The target is peptide deformylase, the enzyme that removes the formyl group from the start of newly made bacterial proteins. The site is a patch of loops flanked by strand and helix residues, and the binder is a nanobody.

Target sequence: MIKPIVTSPLMLRAPGEDADPTDALDAQVGQDLLDTLEAHRHECVGMAANMIGVRKRIIVAVEGTRSLLMYNPEVLEGTGAYETEEGCLSLPGTRPCTRFRTIRVRYLDERGHERTGSFSGYMAQIIQHEVDHTNGILI

Starting nanobody: QVQLVESGGGLVRTGGSLRLSCAASGSINDPLIFKWYRQAPGLQREWIATILVDGSVDYASSVEGRFTGSRENEETVYLYLNNLEPEDTAVYYCEVLLALRRETYWGQGTQVTVSS

Predicted starting complex, target first:
Amino acid sequence: MIKPIVTSPLMLRAPGEDADPTDALDAQVGQDLLDTLEAHRHECVGMAANMIGVRKRIIVAVEGTRSLLMYNPEVLEGTGAYETEEGCLSLPGTRPCTRFRTIRVRYLDERGHERTGSFSGYMAQIIQHEVDHTNGILI
Amino acid sequence: QVQLVESGGGLVRTGGSLRLSCAASGSINDPLIFKWYRQAPGLQREWIATILVDGSVDYASSVEGRFTGSRENEETVYLYLNNLEPEDTAVYYCEVLLALRRETYWGQGTQVTVSS
């Protein structure tokens, strides 16, 4: 289901709870993120569950021709730090941040299987941005 | 720091075709989302197409089936205008969104004129 975008800093500052992709409610949040990102593809390349009003550690990011859904994503390591500025669909303006060009991420996929993946470039930056949202960071 | 240049406009007869191009240049470190608009004299600017990061394209119903958008690379897109009619006469504009910084830039426009 396509969900409204949250703009409340109070909701966005709250860290998310761990999610279980095999739980029907958490799986529905994952589907809602996919549907909501699809409706916003003209302006948005990633989204976190708190942006649709759910305090769970679930993110989605555009990867090529598909969207990658991650439950409980954790950046394990990163290399190639750089400074940039980022905006968010939920917030006005941009905020400065430090990002890694390459990261290693642990997460659960839609079937509940643990994955570890390496990401670089734009994909790495998108994932780091959305993981910050799951930690209650306004970015 | 980002500049957009449209090109490929011109005069064409009814039923003819043109290819417009839009090239972004400068300091670009974002995924890019391109949009095509047009504005005929005395009318509001009309959205025509959005070319997404993956190269897929969404079209306005007014041009679907006649216009085709494509992505050459990360920084260059095309809009193929087919079966042109006099009502397609307009200045065609390109917009780019830097998706991480959420900044937008516009080109200068390129004139398309369709004669009967």

Numbering is sequential along each chain, without an antibody scheme. All structures and binding effects here are computed, and would need confirming by experiment.

In the starting model, the nanobody's CDR1 loop meets target His42, Glu43 and Tyr122. CDR2 faces target Arg41, His42 and Thr65, while CDR3 reaches target Glu43, Val45, Gln125 and the stretch from Glu85 to Leu89. Each step makes substitutions in the working design, the best nanobody up to that point, and is judged against it.

For p.Asp54Asn + p.Ser56Leu, the predicted binding outlook is likely neutral. In CDR2, Asn54 trades a salt bridge with target Arg41 for a hydrogen bond to the backbone of target Gly64, and Leu56 cannot keep serine's hydrogen bond to that arginine. Binder Asp58 now pairs with the arginine, which may offset the losses. The working design is unchanged.

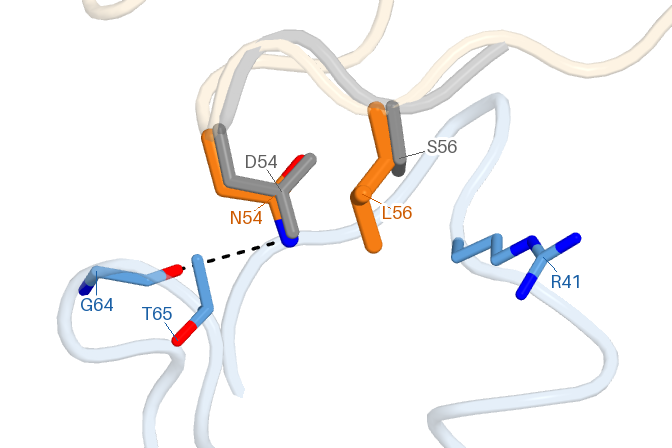
p.Asp54Asn + p.Ser56Leu beside target Arg41, Gly64 and Thr65, with old side chains gray, new ones orange and target residues blue. Each close-up shows one of several predicted models, with close polar atoms joined by dashes; some don't hold up in repeat predictions, and the text doesn't count them.

The binder with p.Asp54Asn + p.Arg101Ser is expected to bind far less avidly than the working design. The pair removes the charges that bridge CDR2 to target Arg41 and CDR3 to target Glu85. The variant cannot be placed reliably on the target, so there are no new contacts to explain the drop. It is discarded.

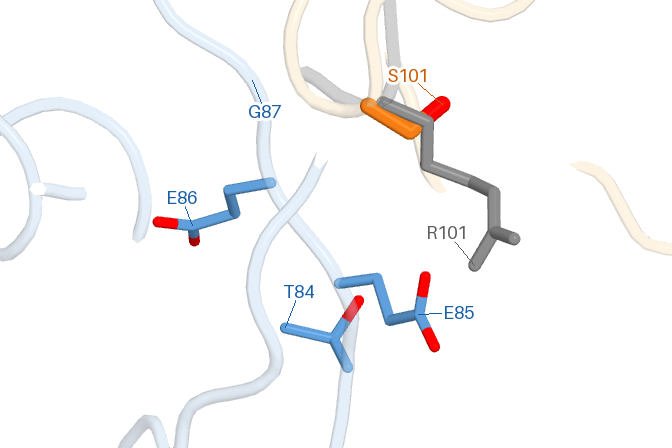
p.Arg101Ser with target Thr84, Glu85, Glu86 and Gly87.

Per the model, p.Leu32Gly + p.Asp54Asn probably enhances recognition of the target. Asn54 again bonds to the backbone of target Gly64, and binder Asp58 takes over the salt bridge to target Arg41. CDR1 position 32 makes no lasting contact as either residue, so any benefit from glycine would be indirect, perhaps through loop flexibility. Both substitutions enter the working design.

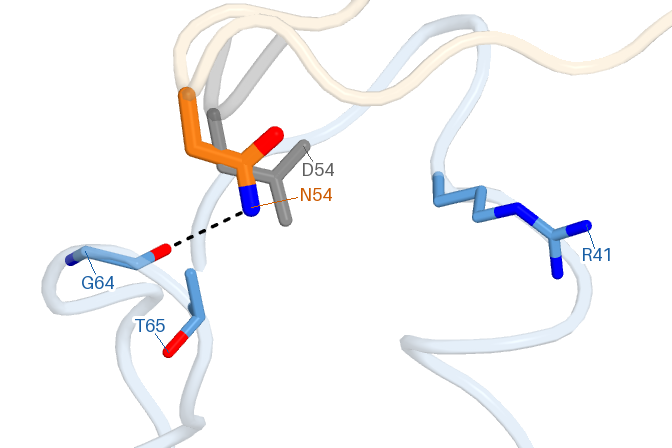
p.Asp54Asn with target Arg41, Gly64 and Thr65.

With p.Asp30Val + p.Arg101Tyr, the computed outlook is likely negative. In CDR1, Val30 rests against target Tyr122 but lacks the backbone hydrogen bond that Asp30 makes there. Arg101 by now only grazes the strand around target Glu85, and its tyrosine replacement bonds to target Gln125. Binder Arg102 also loses its salt bridge to target Glu43, so the losses may outweigh the new contacts. Neither substitution is kept.

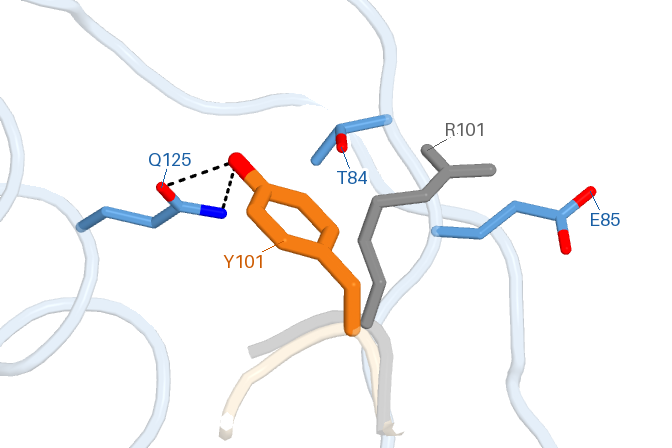
p.Arg101Tyr with target Thr84, Glu85 and Gln125.

The nanobody with p.Leu97Phe + p.Ala99Val should, by prediction, bind less avidly than the working design. In CDR3, Phe97 lies against target Glu43 as leucine does, and Val99 adds target Cys44 to alanine's contact with target Val45. Binder Ile33 loses touch with that glutamate, hinting that the extra bulk disturbs the fit against this loop. The pair is dropped.

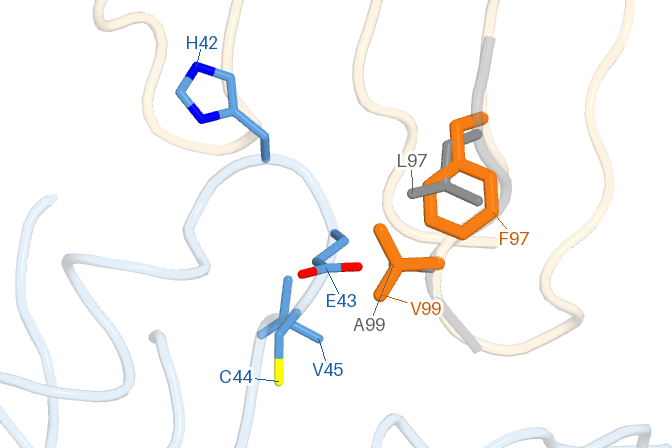
p.Leu97Phe + p.Ala99Val with target His42, Glu43, Cys44 and Val45.

In the model, p.Thr50Asn + p.Leu100Thr probably impairs recognition. Asn50 in CDR2 only brushes target His42, against which threonine sits closely. Thr100 in CDR3 keeps the backbone hydrogen bond to target Gly87 but no longer reaches target Ile126. Both positions become more polar, and the loss of nonpolar contact is a plausible cause. The working design stands.

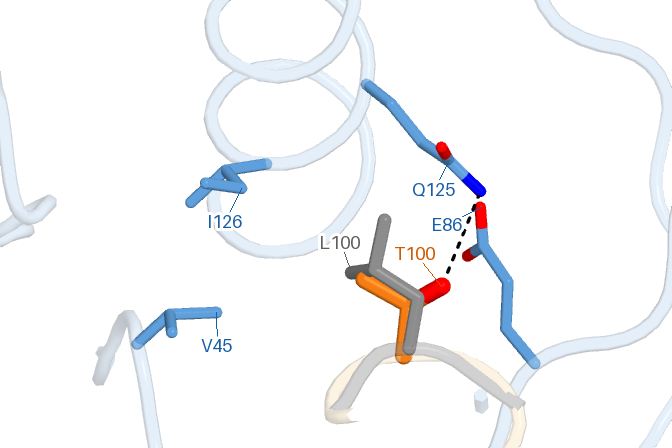
p.Leu100Thr with target Val45, Glu86, Gln125 and Ile126.

The predicted outlook for p.Arg101Asn + p.Arg102Tyr is strongly negative. Asn101, like the arginine, merely skims the region of target Glu85. Tyr102 retains the hydrogen bond to the backbone of target Glu43 and lies along target Cys88 and Leu89, but cannot form the salt bridge. Stripping positive charge from CDR3 probably suits this acidic surface poorly, and the variant is rejected.

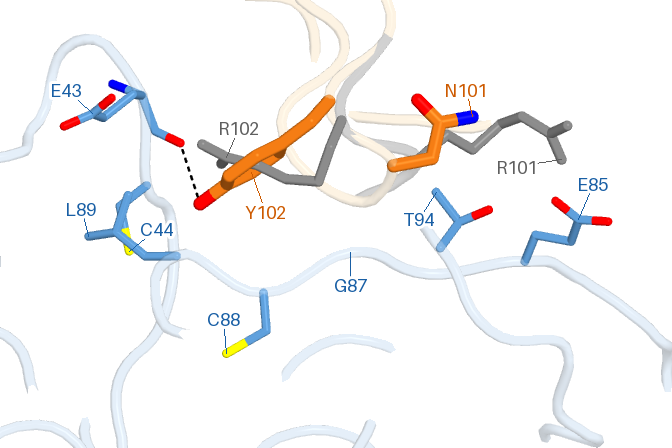
p.Arg101Asn + p.Arg102Tyr with target Glu43, Glu85, Gly87, Cys88 and Leu89.

The binder with p.Pro31Met + p.Ser56Glu is predicted to bind more avidly than the working design. Proline in CDR1 touches only target Tyr122, whereas the long, flexible methionine also reaches target Val45 and Ile126. Binder Val53 gains contact with target Val45 too. Position 56 has no stable partner before or after, so fuller cover of this hydrophobic patch is the likelier explanation, though untested alone. Both substitutions are carried forward.

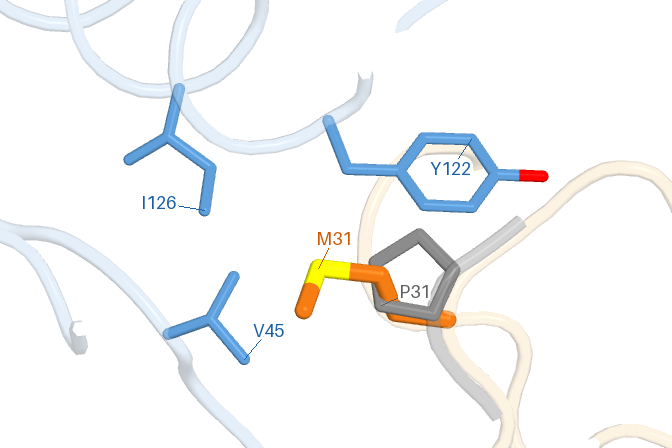
p.Pro31Met with target Val45, Tyr122 and Ile126.

According to the model, p.Met31Ile + p.Ala99Val probably weakens recognition. Ile31 touches the same target residues as methionine, and Val99 again adds target Cys44. Elsewhere, binder Lys35 and Asn54 lose their hydrogen bonds to the backbones of target His42 and Gly64, respectively. The branched side chains may shift how the nanobody sits. Neither is retained.

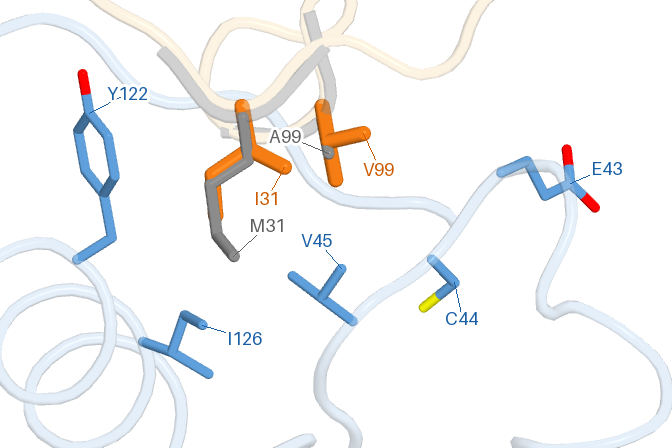
p.Met31Ile + p.Ala99Val with target Glu43, Cys44, Val45, Tyr122 and Ile126.

For p.Val53Phe + p.Arg101Ser, the computed outlook is likely neutral. CDR2 position 53 moves its contact from target Val45 to target Tyr122, while Ser101 gives up close contact with target Glu85. A gain and a loss may cancel, or both may be small. Arg101 thus appears dispensable in this setting, despite the earlier result with serine. The working design stays as it is.

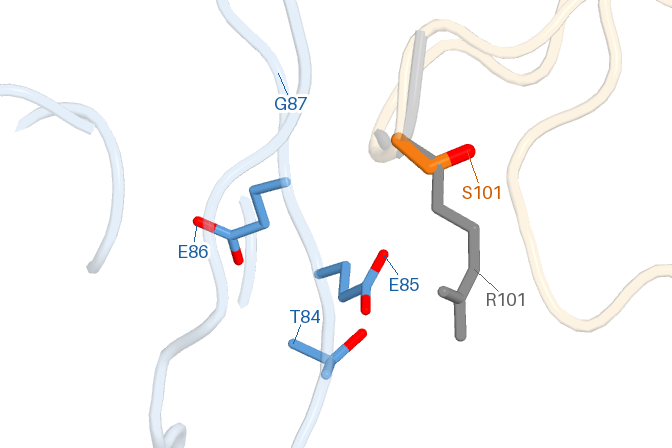
p.Arg101Ser with target Thr84, Glu85, Glu86 and Gly87.

The nanobody with p.Asp58Arg + p.Arg101Glu should bind far less avidly in the model. Both charges are reversed. Arg58 abandons target Arg41 for target Glu38, and Glu101 leaves target Glu85 to bond with target Tyr122 and Gln125. Binder Asp30 and Met31 lose contacts as well. Each new residue probably avoids a former partner that now repels it, unsettling the interface. The pair is discarded.

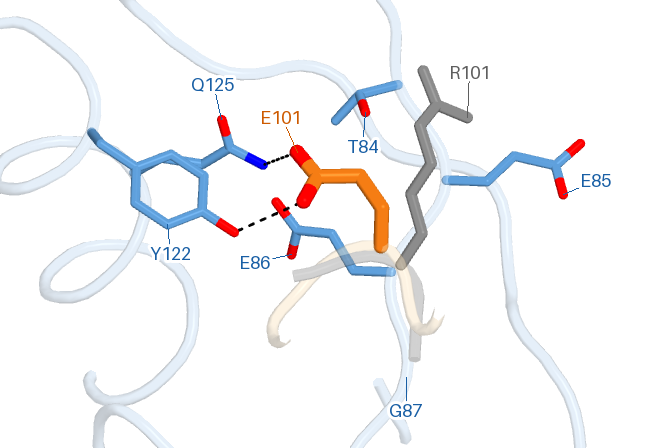
p.Arg101Glu with target Glu85, Glu86, Tyr122 and Gln125.

Per the model, p.Asp30Gly + p.Arg102Tyr probably impairs recognition severely. Gly30 loses the backbone hydrogen bond to target Tyr122. Tyr102 adds contact with target Cys44 but again forfeits the salt bridge to target Glu43. Aromatic bulk seems a poor exchange for arginine here, although either substitution could drive the drop. Neither is kept.

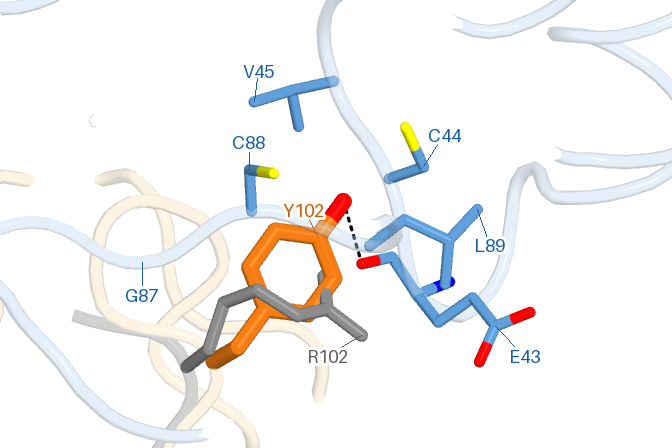
p.Arg102Tyr with target Glu43, Cys44, Gly87, Cys88 and Leu89.

With p.Asp30Ser + p.Leu100Phe, the predicted outlook is strongly negative. Ser30 makes only glancing contact with target Tyr122, without the backbone bond. Phe100 keeps its bond to target Gly87 and spreads over target Val45, Glu86, Gln125, Ile126 and His129, but leaves the tyrosine. The weakened hold on target Tyr122 may matter more than the wider contact. The working design is unchanged.

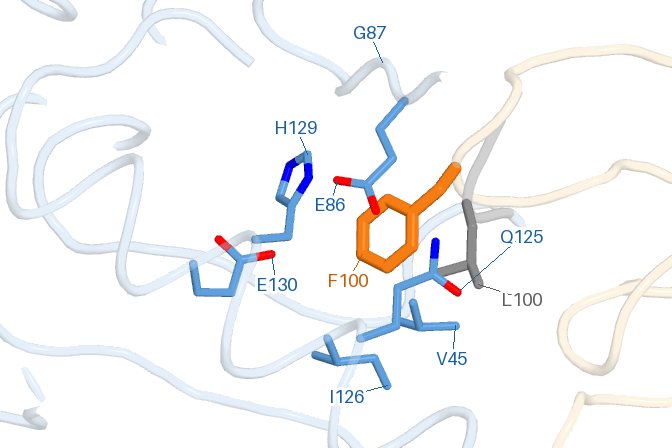
p.Leu100Phe with target Val45, Glu86, Gly87, Gln125, Ile126 and His129.

The binder with p.Met31Trp + p.Ile33Leu is expected to bind much less avidly than the working design. In CDR1, Trp31 touches target Tyr122 but not target Val45 or Ile126, and Leu33 keeps target Glu43 while losing target His42. Binder Asp30 loses its backbone bond too. The rigid indole may be too broad for the space that methionine fills. The variant is set aside.

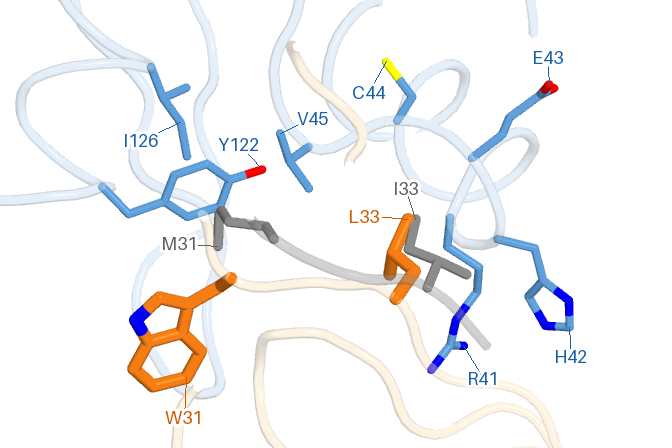
p.Met31Trp + p.Ile33Leu with target His42, Glu43, Val45, Tyr122 and Ile126.

In the model, p.Val53Phe + p.Leu100Phe probably improves recognition. Phe53 moves from target Val45 to target Tyr122. Phe100 preserves leucine's contacts with target Gly87, Tyr122 and Gln125 and adds target Ile126. Framework Glu74 of the binder gains a hydrogen bond to the tyrosine. Neither phenylalanine brought a gain in its earlier pairing, so the benefit may depend on both rings flanking target Tyr122 with binder Asp30 in place. Both join the working design.

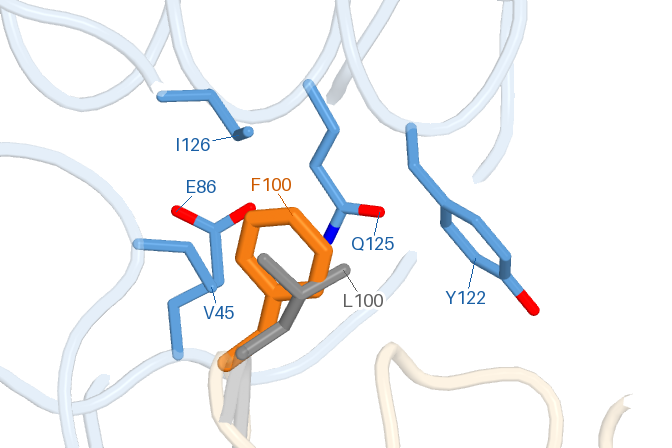
p.Leu100Phe with target Val45, Glu86, Tyr122, Gln125 and Ile126.

The computed outlook for p.Ile33Ala + p.Thr50Phe is likely negative. Ala33 loses target Glu43 and scarcely reaches target His42, which Phe50 contacts as threonine does. Binder Phe53 shifts toward target Glu43 and Cys44, perhaps into the vacated space, and both it and binder Glu74 give up interactions with target Tyr122. The pair is not adopted.

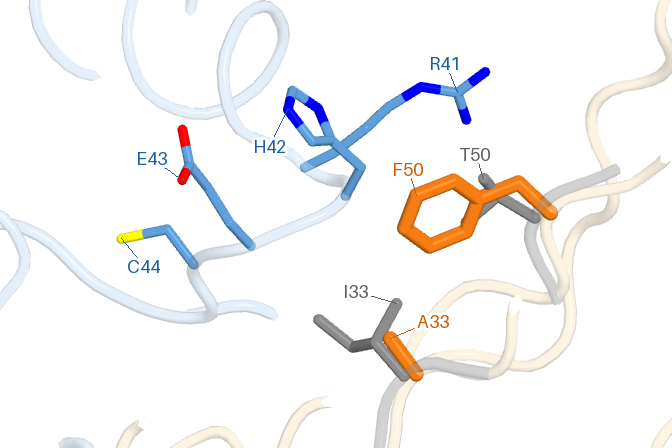
p.Ile33Ala + p.Thr50Phe with target Arg41, His42, Glu43 and Cys44.

The nanobody with p.Phe100Asn + p.Arg102Tyr is predicted to bind far less avidly than the working design. Asn100 keeps the backbone bond to target Gly87 but loses the ring's contacts with target Tyr122, Gln125 and Ile126. Tyr102 touches more of the target than arginine does, yet that apparently cannot make up for the lost nonpolar contact and positive charge. Neither substitution is kept.

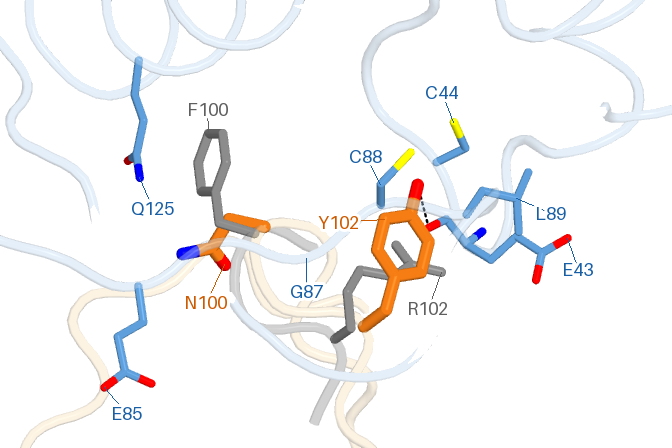
p.Phe100Asn + p.Arg102Tyr with target Glu43, Gly87, Cys88, Leu89 and Gln125.

The best design overall carries p.Pro31Met + p.Leu32Gly + p.Val53Phe + p.Asp54Asn + p.Ser56Glu + p.Leu100Phe. It is predicted to bind far better than the starting nanobody, with a confidently modelled interface.

Final nanobody: QVQLVESGGGLVRTGGSLRLSCAASGSINDMGIFKWYRQAPGLQREWIATILFNGEVDYASSVEGRFTGSRENEETVYLYLNNLEPEDTAVYYCEVLLAFRRETYWGQGTQVTVSS

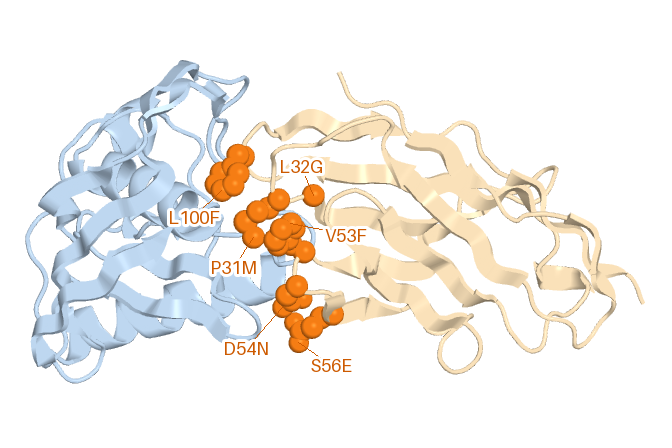
The final complex, with the target pale blue, the binder pale orange and side chains that differ from the start as orange spheres.

The predictions favor a binder that covers target Val45, Tyr122 and Ile126 with well-fitted nonpolar side chains: flexible methionine at 31, phenylalanines at 53 and 100, and a small alanine at 99. Around these, they favor hydrogen bonds from binder Asp30 and Glu74 to target Tyr122, and from binder Lys35, Asn54, Phe100 and Arg102 to the backbones of target His42, Gly64, Gly87 and Glu43, respectively. Target Arg41 suits acidic partners, supplied in the final model by Glu56 and Asp58, while target His42 suits binder Ile33 and Thr50.

Because substitutions come in pairs, warnings about single positions remain inferences. The predictions disfavor replacing Asp30, isoleucine or tryptophan at 31, valine at 99, small polar residues at 100, tyrosine at 102, and reversing the charges at 58 and 101 together. Wider contact is not enough when it comes at the cost of these bonds or of the hold on target Tyr122.